# Mutations at the interface of a nanobody and a bacterial MoaD/ThiS family protein

A leucine in a short helical turn near the C terminus marks this binding site on a bacterial MoaD/ThiS family protein. Beside it, the target's strands present a largely hydrophobic surface bordered by charged side chains.

The target sequence is: MAELKFFGYLADLVGTRKKEVNLEKPIPLREMLPSPFPETNIIILINEKVGGLDSLIQDEDSVVLMPILSGG

The starting nanobody (VHH) is: QLQLQESGPGLVKPSETLSLTCTVSGGSIRSRYALWGWIRQPPGKGLEWIGDILYTVYAIYNPSLENRVTISVDTSKNQFSLKLSSVTAADTAVYYCARMKIDLEEDTEESVRGQGTLVTVSS

In silico complex, binder last:
Amino acid sequence: MAELKFFGYLADLVGTRKKEVNLEKPIPLREMLPSPFPETNIIILINEKVGGLDSLIQDEDSVVLMPILSGG
Amino acid sequence: QLQLQESGPGLVKPSETLSLTCTVSGGSIRSRYALWGWIRQPPGKGLEWIGDILYTVYAIYNPSLENRVTISVDTSKNQFSLKLSSVTAADTAVYYCARMKIDLEEDTEESVRGQGTLVTVSS
């Protein structure tokens, strides 16, 4: 399964801190997220490497979505 | 425990470059899923985010500052830095370095902030 973890306000926006999805083929991350989804001031890590909303997600991928560090 | 300490000149002349260093102790800057960032607070105003960097040198900046700001990492010194060019009196602020780190096993997030350093831009 692909695993998506949401941190900060992104968890509230999606309604969960974690999603697990079985993927039979790679799909863009954007298609796994509510629309609209923030396109700025966020960082996306796919298997510990920087990615984006248009990155193809494969089955077994680990995806972390976090907001930038903000002034508290 | 992790500690962050800002250092650098407290007085900078207009049009020059503001340069600060954050020294990380009690932990490694090579931390996975950690953002190393700079924020500032002008006198009597709220906090303003400047930018964040991953130790792999991917950086993201506040769009209002991005053409004047550079954040860098020196992993050999366990430090990261801020350069802000072409400063004016509007850049006078308390500058803080900070870390936000997530723990994938505990699904937790933790932030640490330095004590801050005042930088005055004086003509």
């Amino acid at each position: 399964m692909a695993e998506l973890k949401f941190f900060g306000y992104l968890a509230d926006l999606v309604g969960t801190r974690k999603k697990e999805v079985n993927l039979e083929k790679p799909i863009p991350l954007r298609e796994m997220l509510p629309s609209p989804f923030p396109e700025t001031n966020i960082i996306i890590l796919i298997n510990e490497k920087v990615g984006g909303l248009d990155s193809l997600i494969q089955d077994e991928d680990s995806v972390v979505l976090m907001p930038i560090l903000s002034g508290g | 425990q992790l500690q962050l300490q800002e250092s650098g000149p407290g007085l900078v002349k207009p049009s020059e470059t503001l340069s600060l260093t954050c020294t990380v102790s009690g932990g490694s800057i090579r931390s996975r899923y950690a953002l190393w960032g700079w924020i500032r607070q002008p006198p009597g105003k709220g906090l303003e985010w400047i930018g964040d960097i991953l130790y792999t040198v991917y950086a993201i900046y506040n769009p209002s500052l991005e053409n004047r700001v550079t954040i860098s990492v020196d992993t050999s010194k366990n430090q990261f830095s801020l350069k802000l060019s072409s400063v004016t009196a509007a850049d006078t602020a308390v500058y803080y370095c900070a870390r936000m780190k997530i723990d994938l096993e505990e699904d937790t997030e933790e932030s640490v902030r330095g004590q801050g350093t005042l930088v005055t831009v004086s003509s």

Numbering is sequential along each chain and follows no antibody convention. All structures and effects on binding are computed, and none has been tested by experiment.

In the starting model, the leucine, target L69, meets binder D52, A98 and M100. CDR1 and CDR2 cover target I43, L45 and V50, while CDR3 extends across target F7. The starting design serves as the first lead.

## E to N at position 109

Once E to N at position 109 is introduced, binding is expected to decrease sharply relative to the current lead. In CDR3, E109 rests against target F7 and hydrogen bonds to the backbone of target G8. Asparagine is shorter and uncharged and may fall short of that backbone, although the variant cannot be placed reliably enough to tell. The lead is unchanged.

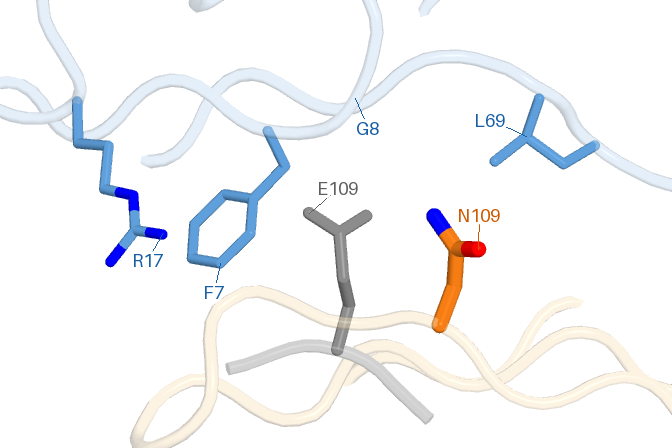
E to N at position 109, with the old side chain in gray, the new one in orange and target F7, G8, R17 and L69 in blue. These views use one predicted model apiece and draw its polar contacts as dashes; only those that persist from model to model count as bonds in the text.

## Y to K at position 33 and L to F at position 35

With Y to K at position 33 and L to F at position 35 in place, predicted binding is much weaker than for the current lead. In CDR1, Y33 covers target L45, E48 and V64, and L35 meets target I43, M66 and I68. No dependable complex emerges. Either added charge or added bulk could disturb this mostly nonpolar patch, and both mutations are dropped.

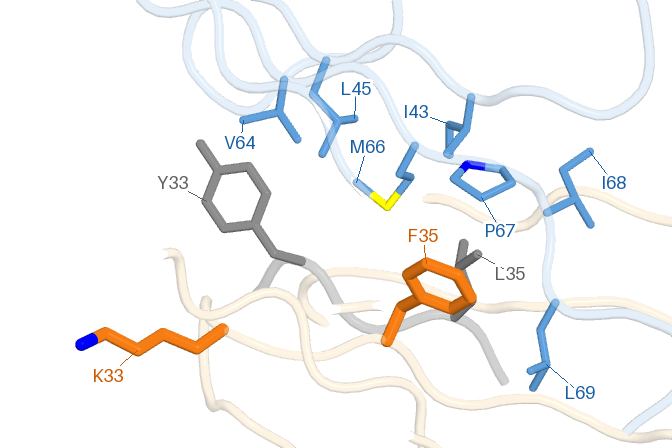
Y to K at position 33 and L to F at position 35, with target I43, L45, V64 and M66 to L69.

## Y to N at position 58

The complex bearing Y to N at position 58 is likely about as tight as that of the current lead. Y58 in CDR2 touches target V50. Asparagine keeps that contact, hydrogen bonds to the V50 backbone and reaches target K49. Losses elsewhere, including the hydrogen bond from binder W49 to the target L69 backbone, may offset these gains. Tyrosine is retained.

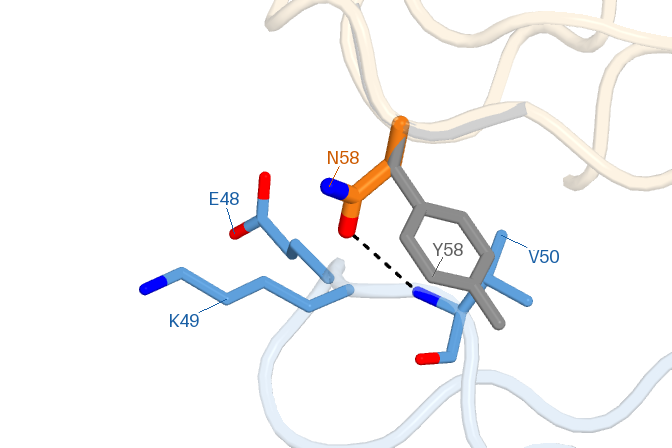
Y to N at position 58 near target E48, K49 and V50, with the old binder superimposed on the new pose.

## Y to T at position 33 and L to N at position 54

Combining Y to T at position 33 with L to N at position 54 is expected to weaken binding greatly. Threonine lacks the ring that spans target L45, E48 and V64, and asparagine replaces a CDR2 leucine that grazes target L45 and V50. Reduced hydrophobic cover is a plausible cause, but the variant's placement is uncertain and the mutations cannot be separated. Neither is kept.

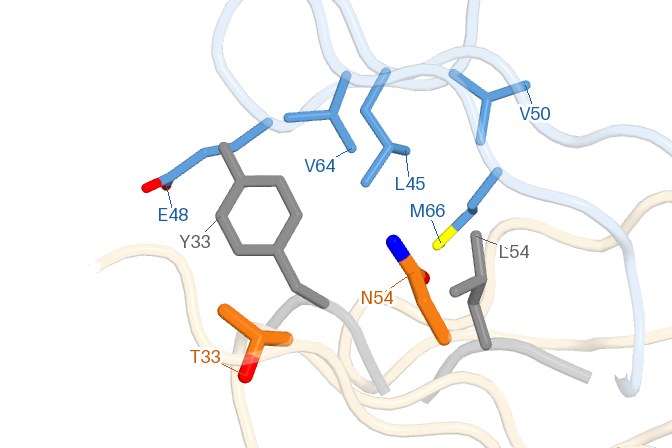
Y to T at position 33 and L to N at position 54, with target L45, E48, V50, V64 and M66.

## D to F at position 107

For D to F at position 107, the prediction is that the variant binds the target better. D107 in CDR3 forms a salt bridge with target K5 and a backbone hydrogen bond with target R17. Phenylalanine exchanges these for packing against target K5, F7, R17 and K18. Lysine and arginine have long hydrocarbon stems, which probably join F7 in accommodating the ring. This variant becomes the current lead.

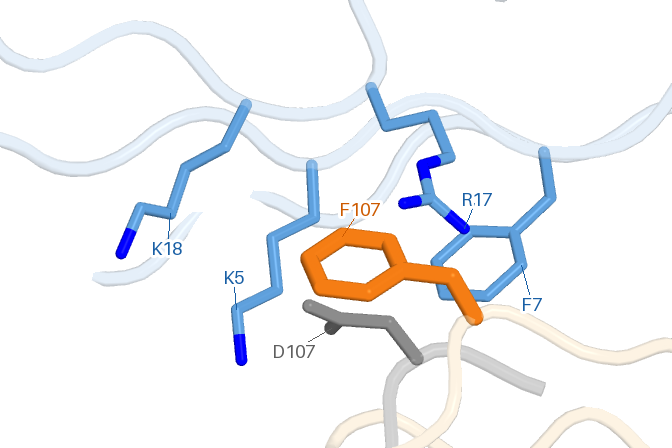
D to F at position 107, with target K5, F7, R17 and K18.

## T to S at position 56 and E to D at position 106

Once T to S at position 56 and E to D at position 106 are made, binding is expected to decrease. Position 56 in CDR2 has no lasting target contact in either form, and position 106 in CDR3 only brushes target R17. The effect may be indirect: binder R32 and Y33 lose packing against target E48 and V64, respectively, although binder L54 gains target L45. The lead stands.

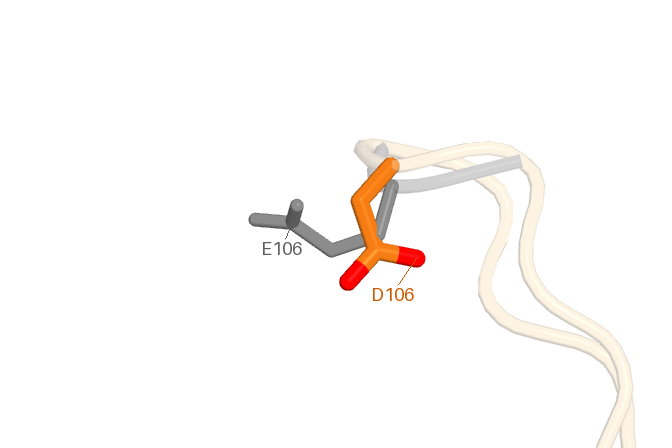
E to D at position 106, with no target residue near enough to be drawn.

## Y to M at position 33

With Y to M at position 33 in place, modelled binding is far weaker than for the current lead. Where tyrosine lies across target L45, E48 and V64, methionine only skims L45. Packing also lapses between binder R32 and target E48, and between binder F107 and target K18. This single mutation suggests that the position needs a broad ring as well as hydrophobicity. Tyrosine stays.

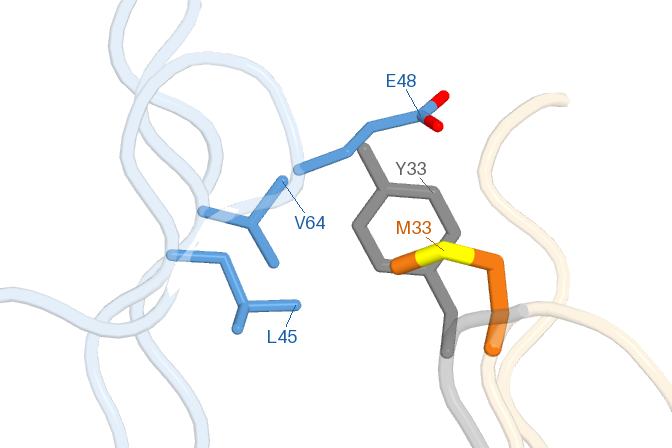
Y to M at position 33, with target L45, E48 and V64.

## L to I at position 54 and E to I at position 105

The complex bearing L to I at position 54 and E to I at position 105 is likely much looser than that of the current lead. Binder L54 has only marginal contact with target L45 and V50, as does CDR3 residue E105 with target K5. The variant yields no trustworthy arrangement, and such light contacts do not explain the loss. The pair is discarded.

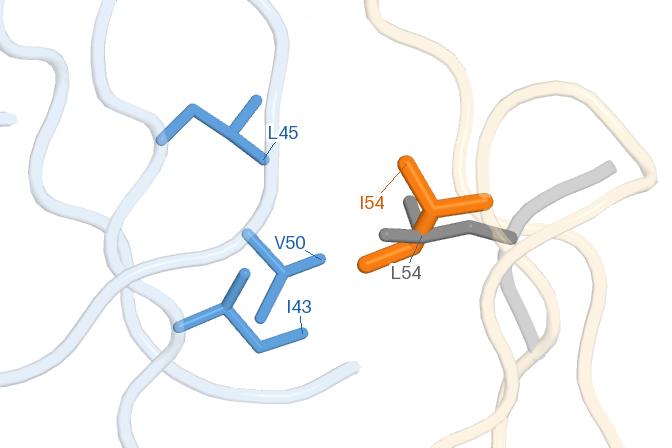
L to I at position 54, with target I43, L45 and V50.

## R to K at position 99

R to K at position 99 is expected to weaken binding severely. R99 in CDR3 lies just within reach of target L69, and the lysine variant has no well-defined position on the target. Because charge is conserved, arginine's guanidinium group may help support the loop, though the target contacts cannot establish this. Arginine is retained.

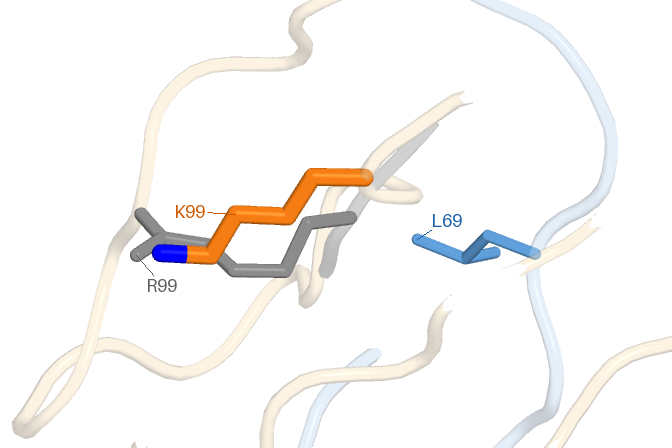
R to K at position 99, with target L69.

## D to M at position 52

For D to M at position 52, the computed result is a variant that binds far worse. D52 in CDR2 contacts target L69 and hydrogen bonds to its backbone, whereas methionine merely grazes target I43 and L69. Other contacts shift, with binder W49 gaining a hydrogen bond to target N41 and binder L35 losing target I68. The target backbone appears to need a short polar partner here. The lead is unchanged.

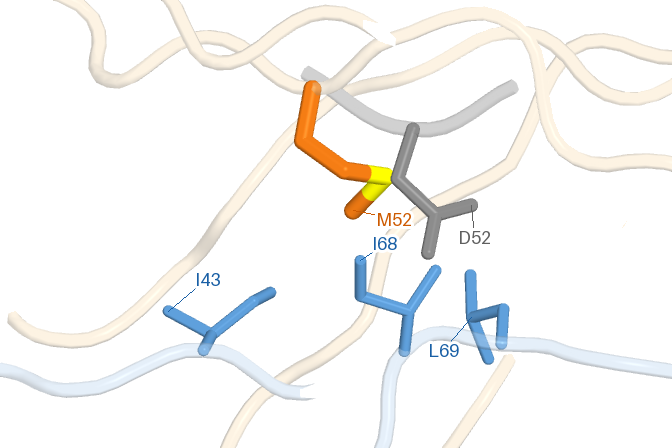
D to M at position 52, with target I43, I68 and L69.

## I to V at position 102

Once I to V at position 102 is introduced, binding is expected to increase relative to the current lead. Both side chains sit against target F7 and M66, so the contacts alone do not explain the gain. Valine keeps the branched, nonpolar shape with one carbon fewer and may let CDR3 settle more comfortably. It joins F107 in the current lead.

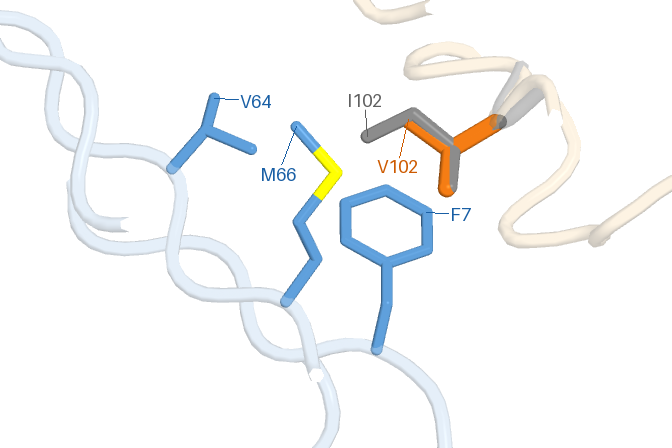
I to V at position 102, with target F7, V64 and M66.

## Y to N at position 33 and V to Q at position 102

With Y to N at position 33 and V to Q at position 102 in place, predicted binding is much weaker. In the current lead, Y33 meets target L45, E48, V64 and M66, and V102 meets target F7 and M66. Polar amides probably suit this surface poorly, but no reliable structure results and neither mutation can be singled out. Both are dropped.

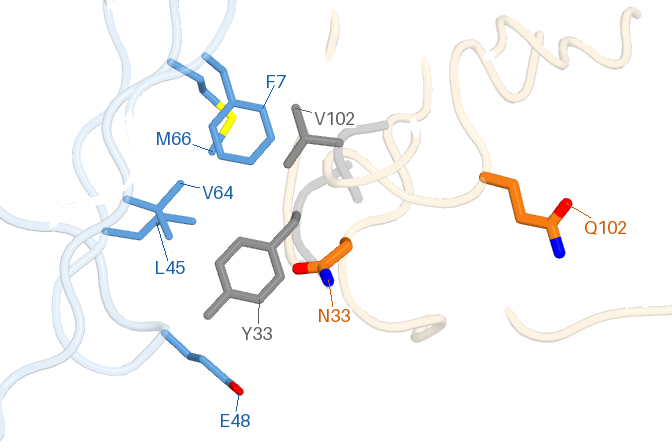
Y to N at position 33 and V to Q at position 102, with target F7, L45, E48, V64 and M66.

## A to Y at position 98

The complex bearing A to Y at position 98 is likely far looser than that of the current lead. Both residues contact target L69 from the base of CDR3. With tyrosine, however, binder D52 and M100 lose their packing against L69, and the D52 hydrogen bond disappears. The large ring seems to push the leucine away from its other partners. Alanine stays.

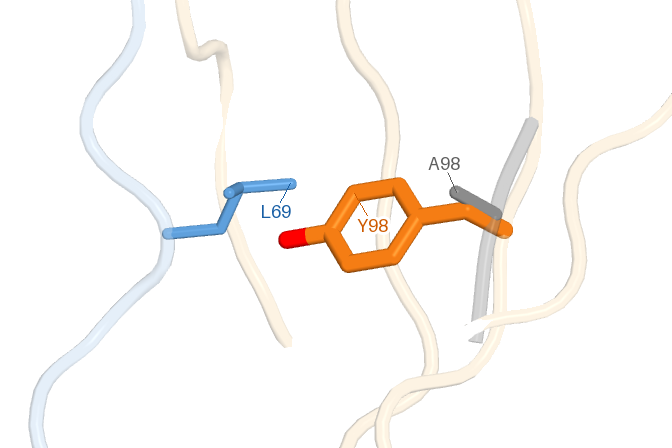
A to Y at position 98, with target L69.

## V to G at position 57 and S to Y at position 111

For V to G at position 57 with S to Y at position 111, the prediction is better binding. Position 57 in CDR2 makes no persistent target contact before or after, while Y111 in CDR3 adds a faint touch on target L69. Binder M100 gains packing against target M66, and binder W49 loses its hydrogen bond to the L69 backbone. Neither mutation can be credited alone, and both enter the current lead.

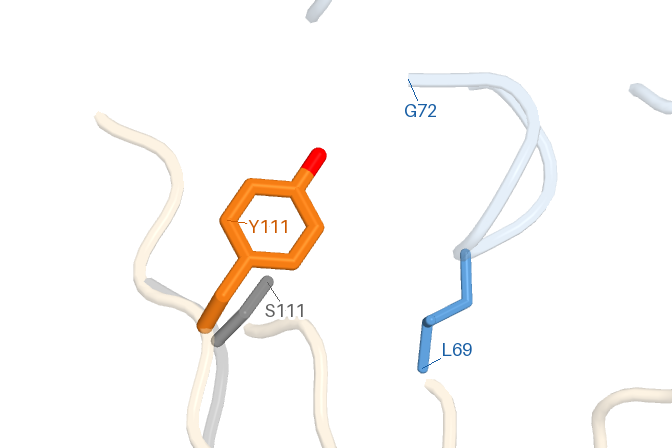
S to Y at position 111, with target L69 and G72.

## L to G at position 35 and D to L at position 52

Once L to G at position 35 and D to L at position 52 are combined, binding is expected to fall steeply. Glycine removes the side chain that meets target I43, M66 and I68, and leucine cannot reproduce aspartate's hydrogen bond to the target L69 backbone. Either loss could matter, and the variant's binding geometry remains unresolved. The lead stands.

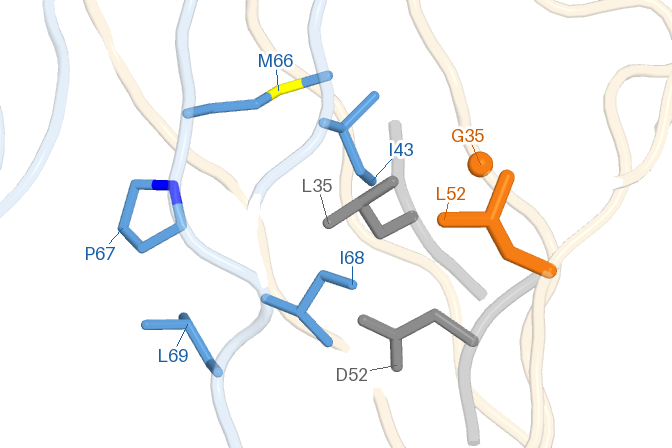
L to G at position 35 and D to L at position 52, with target I43 and M66 to L69.

## I to Y at position 60

With I to Y at position 60 in place, modelled binding is weaker than for the current lead. I60 in CDR2 bridges target I43 and I68, but tyrosine keeps only I43. Binder M100 also loses target M66, although binder L35 and Y111 gain packing against target L69. A compact aliphatic group probably fits better here, and isoleucine is retained.

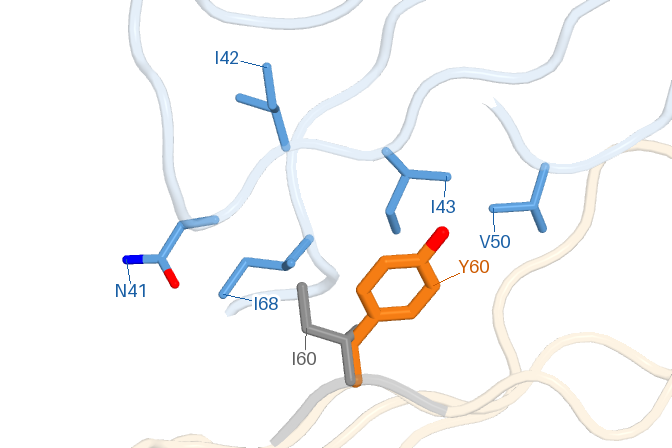
I to Y at position 60, with target N41, I42, I43, V50 and I68.

## G to L at position 37

The complex bearing G to L at position 37 is likely much looser than that of the current lead. G37, at the end of CDR1, scarcely contacts target L69. The new leucine presses against it, as do binder W49 and Y111, but binder D52 loses its hydrogen bond and packing there, and binder L35 loses target M66. As at position 98, added bulk appears to displace L69. Glycine is kept.

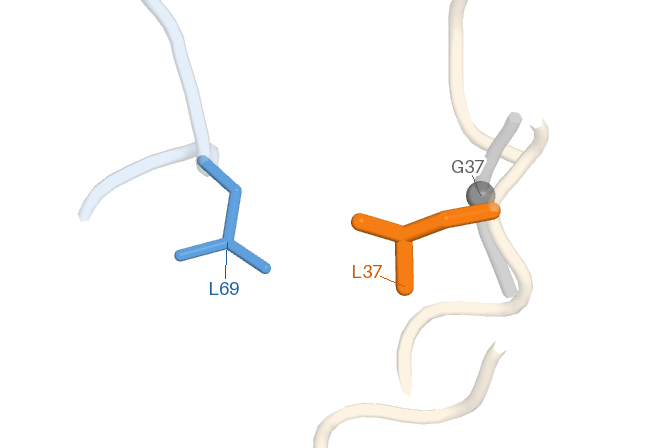
G to L at position 37, with target L69.

## The final design and what the target favors

The best design of the series carries V to G at position 57, I to V at position 102, D to F at position 107 and S to Y at position 111. It is predicted to bind far better than the start, and its interface is modelled with confidence.

Its sequence is: QLQLQESGPGLVKPSETLSLTCTVSGGSIRSRYALWGWIRQPPGKGLEWIGDILYTGYAIYNPSLENRVTISVDTSKNQFSLKLSSVTAADTAVYYCARMKVDLEEFTEEYVRGQGTLVTVSS

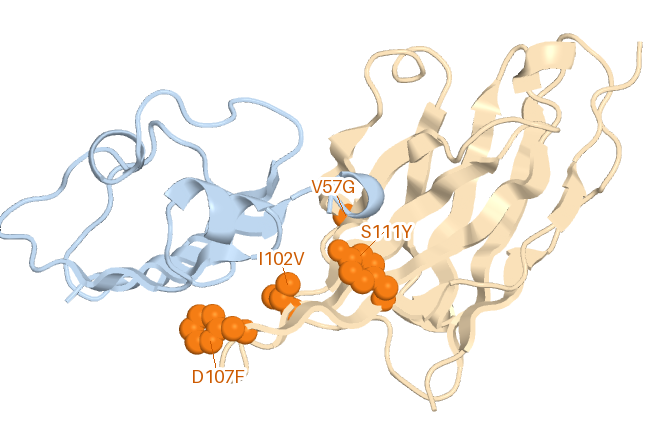
The final complex, with the target in pale blue, the binder in pale orange and the side chains that differ from the start as orange spheres.

The predictions favor a binder that leaves room for target L69 and satisfies its backbone. This means small residues at binder positions 37 and 98 and aspartate at 52, with M100 packing alongside. Bulk at 37 or 98 is disfavored even when it touches the leucine.

Across the target's strands, the predictions favor well-fitted hydrophobic side chains on the binder: tyrosine at 33 over target L45 and V64, isoleucine at 60 between target I43 and I68, valine at 102 against target F7, and phenylalanine at 107 among target K5, F7, R17 and K18. Binder R32, L35, W49 and L104 also carry contacts, though none is varied alone. Binder position 58 accepts tyrosine or asparagine, and G57 and Y111 are supported only as a pair.

The models also favor keeping binder E109, which reaches the target G8 backbone, and binder R99, despite its slight contact. They argue against removing the ring at 33, giving up the hydrogen bonds made by 52 and 109, or assuming that a conservative mutation at the edge of the interface is harmless.